# Designing a minibinder against cytidine deaminase

The target is cytidine deaminase from Gammaproteobacteria.

Target sequence: MSINYQTILAAMPKTLAKSLAARLEQPFYGQFTAAERETLEQQSGLVDHDLLLALLPLAAEFAYTPVSGFNVGAIAVGESGSLYFGANMELPQQTLFHSVHGEQSAISHAWLAGEKSISDIVVNASPCGHCRQFMNELTTPKELQITLPNEGSKSLSHYLPYAFGPKNLGISYGLMSAPALPLTIESADELVQLALGHAQASYAPYSKSPAAVVLETEDGQHFCGRYAENAAFNPSLPPMQMALNAMMLKQVPFTSIQRALLIEAEAAEISQVRASKSALTSISNVELEVVFGHQE

Starting minibinder: GLTPAEEAQEYFEAFLEELLEYAENNGNEDLEEFIEEFMKMFAIIVSLMYDNPELDDDSIVQIIEFHADELIAEVQSYIN

Computed backbone of the complex, before any changes:
């Protein structure tokens, strides 16, 4: 359940391990603010990609891999300079289609934290086609730098030279920076209102089908996920998977879920209901509540 | 007759229907759901492509082939 930091720290450069050990005396949920990043750089002597590469083993420890046992860690650099950890998440008894890849996890983490773009992603394994397409949905995907251990930094266009994305479909914006989608719901339920805000902020430029999930735990925590549509469809990230991945990154057990709520448009072209029920059933006995909104 | 883009679209849609029948006949509900949603999204994408005056017929064919390649790569994960 909790991460064993001692083993990870023992494998890091000594100056970084000392600086990080001090920080890890406080709760750590996979994010370093820009100020915390600067402190780690000053105290360790590792900067930029050298720091991020050294942190990758820690990010990989957040992974949930009951099927493969193979952990993939990723770190996204937000426009604020903050660092956002991501790690792959496999759902038991589900196909890999329902999994969340490390890169998707890191980008979702940054997006939910309010970042509008990322400049870099560092990952411990070469991105597969699924992840390359997902990253290609970002507003400036050709400028995104991807850094791998022992391979340096290369742009996304090195990995995906013949990209197909939002611009090919007449969309001038991308993932993380899209305008809000219209959706209204009349409800006094605070959880419904929280989910509504995330559905309005979801990314569905092609289908115009906003959707979001909110999970509530027994101790009253809330974890949110937004639909992230992709021009190739397959790399789309469903809102339930995003919400569960947020729980994973905060090390909150899925057994603590007491309420699960999906918001989507009543006449949605692309519905998240079936996929959300399937993913939820794989890790919980809680039944999915579905509330439909209107788009005008 | 049909343009090359319309022919590519018709061919790929027929292939999607065959793949859906395969999933149904084998009781593979996860693959069935994936193909159903892929077909809906593909119809949306095709409409957007035809509405974009900057895309010529050859470009639309290439985009349809791109979606076919993505589909084939993913379908293998449901079978293996």

Every structure and binding effect described here is computed rather than measured.

## F34S and I44A

Together, F34S and I44A are predicted to diminish binding sharply. In the starting design, both residues face the target from the binder's second helix: F34 rests against the target's F97, and I44 against its Y206, S207, E269 and I270.

The variant cannot be placed on the target with confidence, so its contacts are unknown. Shrinking both hydrophobic side chains probably removes too much packing surface. The starting design remains the running best.

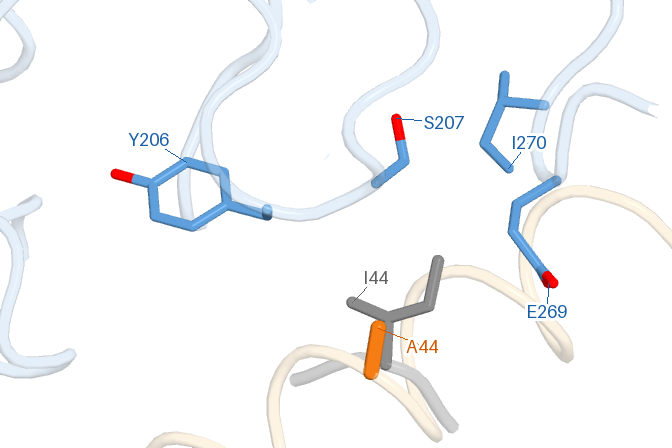
I44A beside the target's Y206, S207, E269 and I270, with the old side chain in gray, the new one in orange and target residues in blue. Each close-up shows one of several predicted models, with close polar atoms joined by dashes; the description keeps to bonds found in a majority of the models.

## E29Q, L48V and E74Q

This variant is predicted to diminish binding and is dropped. Binder position 29 makes no lasting contact with either side chain. L48 spans the target's L169 and Y206, whereas the shorter valine reaches only L169. On the binder's third helix, Q74 still lies against the target's F97 and N234 but lacks the glutamate's hydrogen bond to N234. Either loss could contribute.

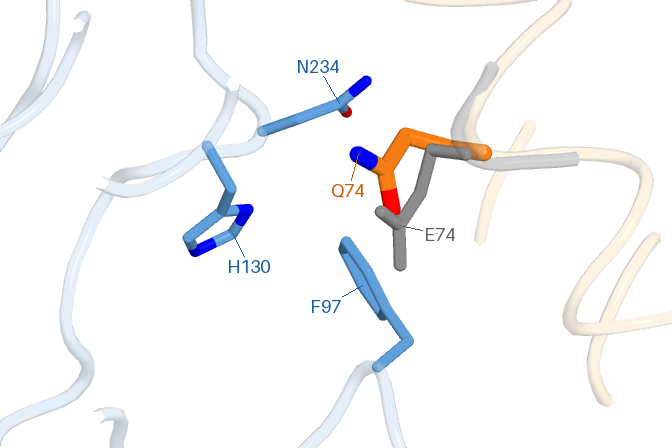
E74Q with the target's F97, H130 and N234.

## F34M and L48V

Pairing F34M with L48V is also predicted to diminish binding, so neither is kept. The flexible methionine fails to settle against the target's F97 as the aromatic ring did, and V48 again falls short of the target's Y206. Meanwhile, the binder's Y78 trades packing on the target's T95 for a hydrogen bond to H98. Leucine's reach may matter at 48, although L48V is never tested alone.

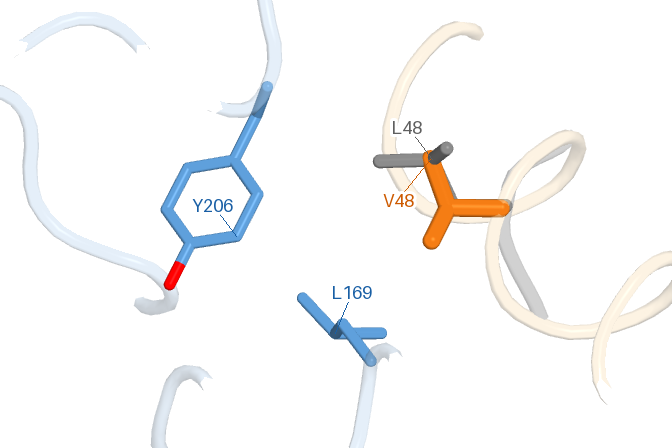
L48V next to the target's L169 and Y206.

## D30E and F66Q

With D30E and F66Q, predicted binding is essentially unchanged, and the running best stays. The binder's D30 only grazes the target's T95, while the longer glutamate hydrogen-bonds to H98. On the third helix, F66 lies against the target's Q133, F164 and A232, but glutamine merely brushes that area. The binder's I44 also slips off the target's I270. The new bond may offset these losses, or the ring may contribute little.

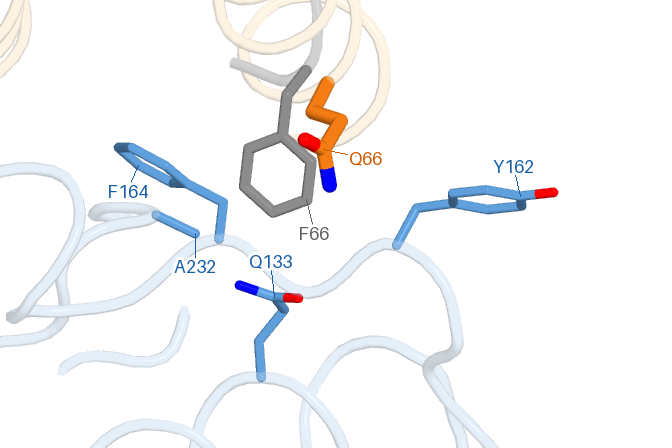
F66Q among the target's Q133, Y162, F164 and A232.

## E74M and Y78M

E74M and Y78M leave predicted binding about where it was and are not adopted. M74 keeps contact with the target's F97 but loses N234, and M78 shifts from the target's T95 to F97. The binder's I44 again loses the target's I270. Methionine is a reasonable partner for an aromatic ring, so the extra packing around F97 may balance what is given up.

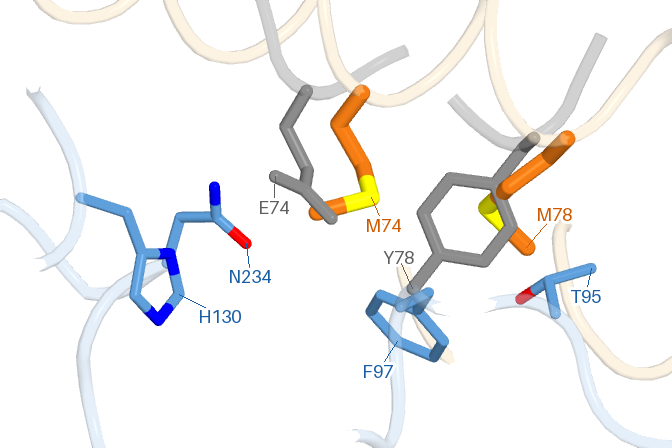
E74M and Y78M with the target's T95, F97, H130 and N234.

## E33Q and F66S

No real change in binding is predicted for E33Q with F66S, so the starting design stands. On the second helix, E33 forms a salt bridge with the target's R274, and glutamine keeps the packing while offering a neutral hydrogen bond. S66 only skims the target's F164. Elsewhere, the binder's S77 picks up the target's L96, and I44 lets go of I270. Both the charge at 33 and the ring at 66 appear dispensable.

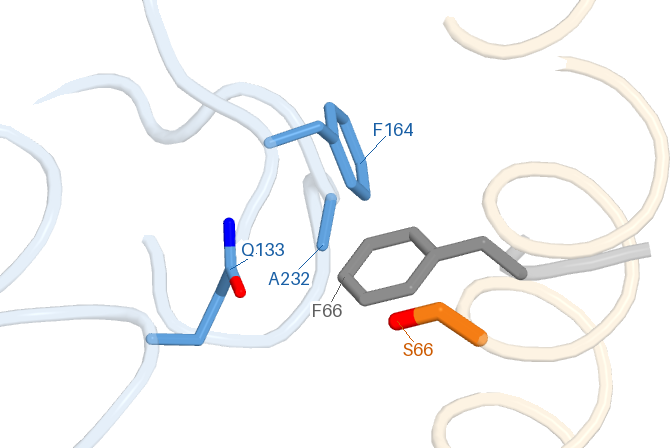
F66S near the target's Q133, F164 and A232.

## K40A, M41L and L55G

These substitutions are predicted to diminish binding and are set aside. The binder's K40 and its loop residue L55 have only marginal contacts to lose. M41, however, extends among the target's Y206, E229, F233 and I270, and the shorter, branched leucine retains only E229 and F233.

The binder also loses the E36 salt bridge to R274, the E74 hydrogen bond to N234 and the I44 contact with I270. A poorer fit at 41 is a plausible cause, though the other substitutions may share the blame.

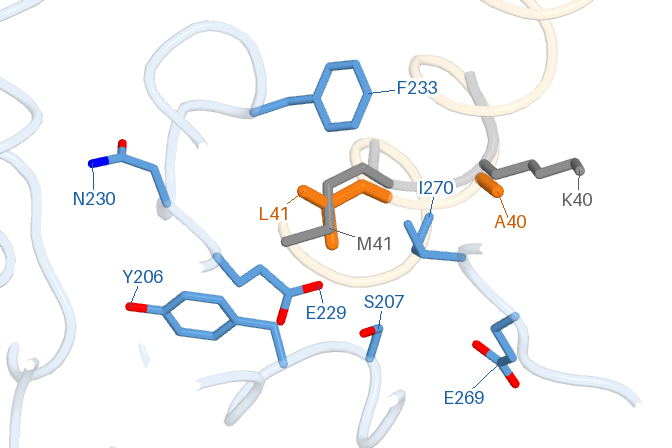
M41L and K40A with target residues including Y206, E229, F233, E269 and I270.

## D30Y, M41K and Y78F

Binding is predicted to diminish with D30Y, M41K and Y78F, and the running best is unchanged. Y30 finds no stable partner, and F78 preserves the contact with the target's T95. K41 keeps the target's F233 and I270 but loses Y206 and E229, while the binder's I45 and E74 come away from Y206 and F97, respectively. Lysine is long like methionine, but its charged tip probably suits this largely hydrophobic site poorly.

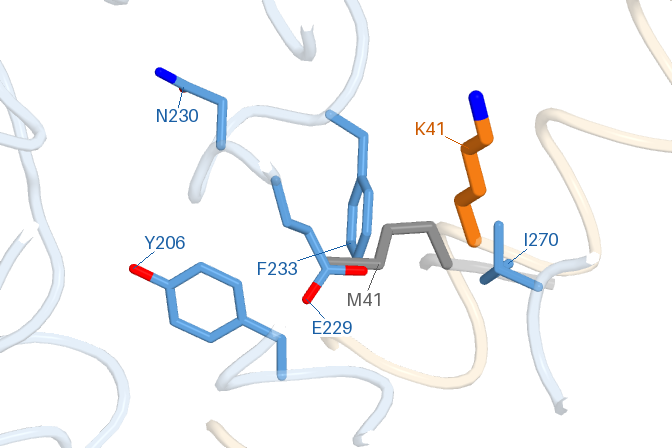
M41K among the target's Y206, E229, F233 and I270.

## E33L and E74M

E33L with E74M is predicted to boost binding, making this variant the running best. L33 gives up the salt bridge but packs against the target's R274 and A275, a reminder that arginine has a nonpolar stalk as well as a charge. M74 touches the target's F97 and N234 without the hydrogen bond. The binder's I45 and M49 now meet the target's F164, while F66 loses its earlier contacts.

E74M made no net difference alongside Y78M, which hints at a role for L33, but neither substitution is isolated.

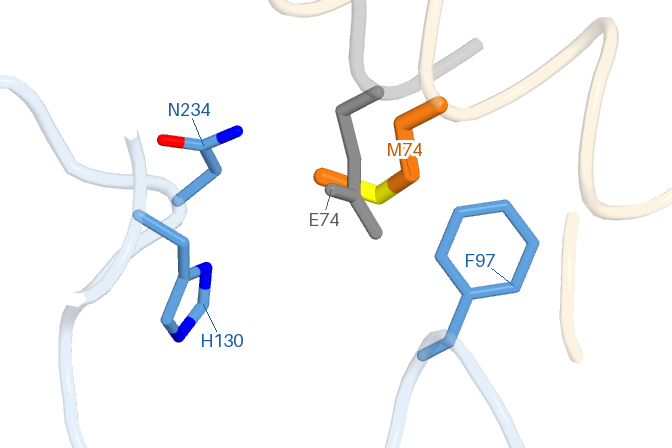
E74M beside the target's F97, H130 and N234.

## D30S, E36Q and I44V

Added to the new running best, D30S, E36Q and I44V are predicted to diminish binding and are discarded. The binder's D30 now hydrogen-bonds to the target's S278, whereas serine rests against T95. Q36 reduces a salt bridge with the target's R274 to a hydrogen bond, and V44 keeps Y206 but exchanges S207 for E269.

The binder's H67 gains contacts with the target's F164 and A231, but I45 and M49 leave F164, and I45 also leaves Y206. Looser packing along the second helix may explain the decline.

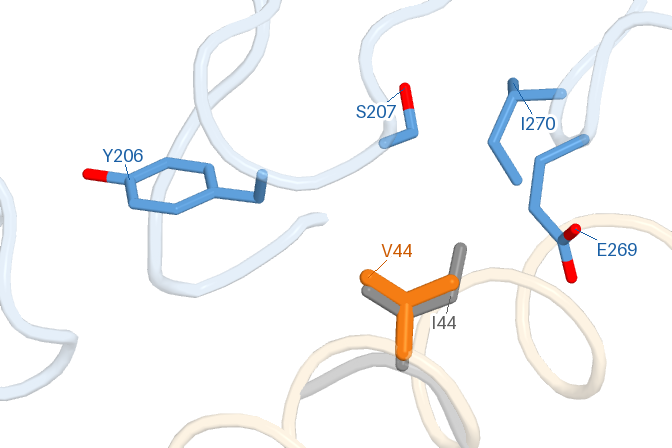
I44V with the target's Y206, S207, E269 and I270.

## K40F, V75N and S77K

A steep drop in binding is predicted for K40F, V75N and S77K, which are not kept. The binder's K40 only grazes the target's E269 and I270, and V75 and S77 have no consistent partners. No reliable pose emerges for the variant, and the old contacts do not explain why. A bulky ring at 40 might crowd the interface, or asparagine at 75 might destabilize the binder's third helix.

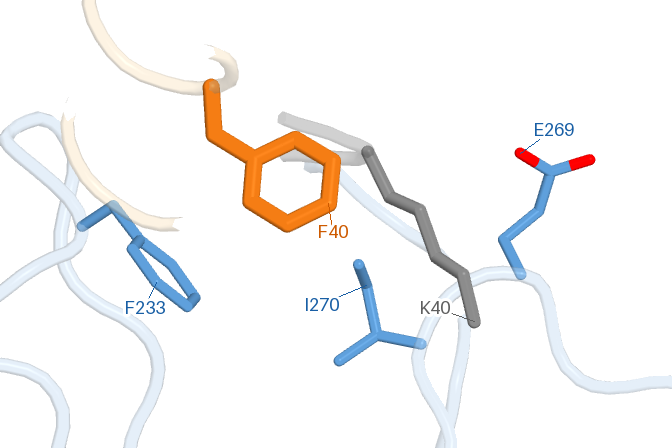
K40F near the target's F233, E269 and I270, with the variant overlaid on the earlier design's pose.

## L33Y and Q62F

Predicted binding holds roughly level with L33Y and Q62F, so leucine and glutamine stay. Y33 keeps the target's R274, swaps A275 for L96 and hydrogen-bonds to the S271 backbone. F62 packs against the target's Y162 as glutamine did, but without its hydrogen bond.

The salt bridge to the target's R274 passes from the binder's E36 to D30, and smaller packing contacts come and go. The larger rings seem to rearrange the interface without improving it.

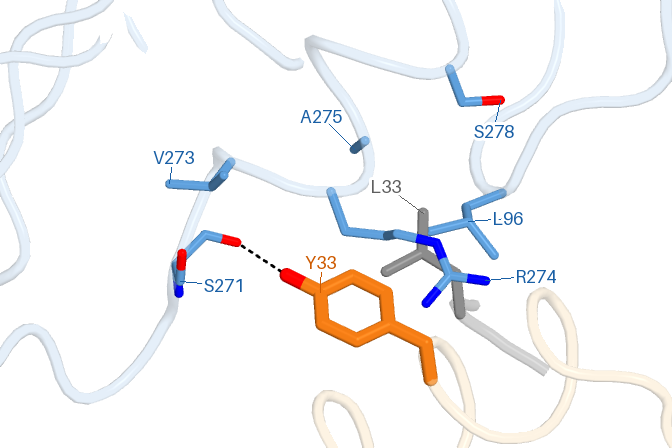
L33Y with target residues including L96, S271, R274 and A275.

## D30M, E37Q and V46M

This combination is predicted to boost binding and becomes the running best. M30 replaces the hydrogen bond to the target's S278 with packing against Q94, F97 and S278. Q37 keeps the target's F233, adds I270 and hydrogen-bonds to the S271 backbone, possibly because an amide can donate a hydrogen bond where a carboxylate cannot.

Binder position 46 stays out of contact, and M74 loses the target's N234. Positions 30 and 37 are the likelier contributors, though their effects cannot be separated.

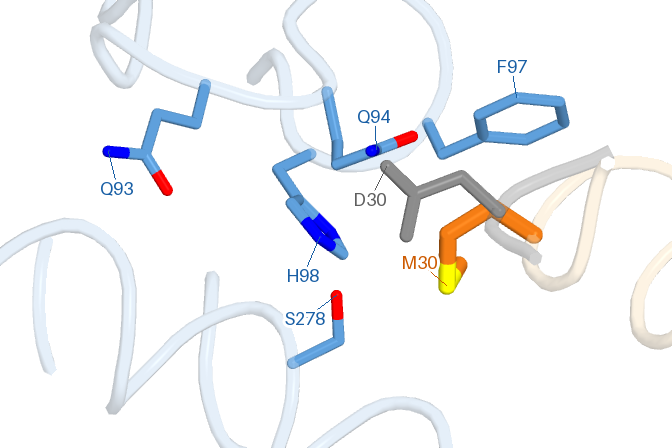
D30M among the target's Q93, Q94, F97, H98 and S278.

## F34Y, F66V and E70F

F34Y, F66V and E70F are predicted to boost binding further, and all are carried forward. Y34 keeps an aromatic ring against the target's F97, although it loses F233 and N234. V66 gives up the remaining contact with the target's Q133.

The binder's E70 had no steady partner, but F70 nestles among the target's G129, H130, Q133, A232, N234 and P235, with a backbone hydrogen bond to N234. Filling that site with a large nonpolar ring is the most plausible source of the gain, though E70F is not tested alone.

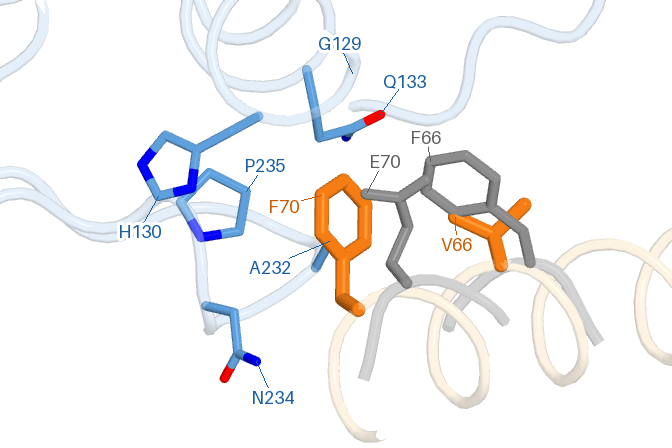
E70F and F66V with the target's G129, H130, Q133, A232, N234 and P235.

## The final design

The last variant is the best overall and is predicted to bind far better than the start, with a confidently modelled interface. It carries D30M, E33L, F34Y, E37Q, V46M, F66V, E70F and E74M.

Final sequence: GLTPAEEAQEYFEAFLEELLEYAENNGNEMLELYIEQFMKMFAIIMSLMYDNPELDDDSIVQIIEVHADFLIAMVQSYIN

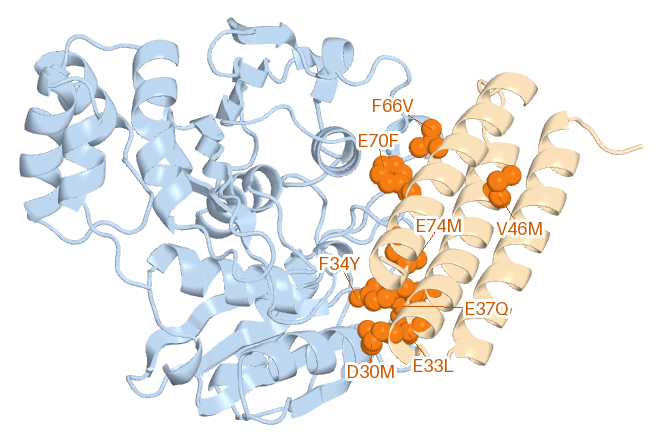
The final complex, with the target in pale blue, the binder in pale orange and side chains that differ from the start as orange spheres.

## What this target wants from a binder

The predictions favor a hydrophobic face on the binder's second helix. F38 and M41 cover the target's F233, while M41, I44, I45 and L48 surround its Y206. The target's F97 is best served by an aromatic residue at binder position 34, with methionine at 74 alongside.

On the third helix, the favored design puts phenylalanine at 70 near the target's H130 and P235, and I63 and H67 against its F164. Position 66 tolerates smaller residues. The binder's Q37, N52 and H67 supply hydrogen bonds to the target's backbone, and uncharged residues at 30, 33, 37 and 74 accompany the predicted gains.

Substitutions to avoid are smaller side chains at 44 and 48, serine or methionine at 34, leucine or lysine at 41, and the combination of K40F, V75N and S77K. Because every variant changes several residues, these preferences are inferences from groups of substitutions.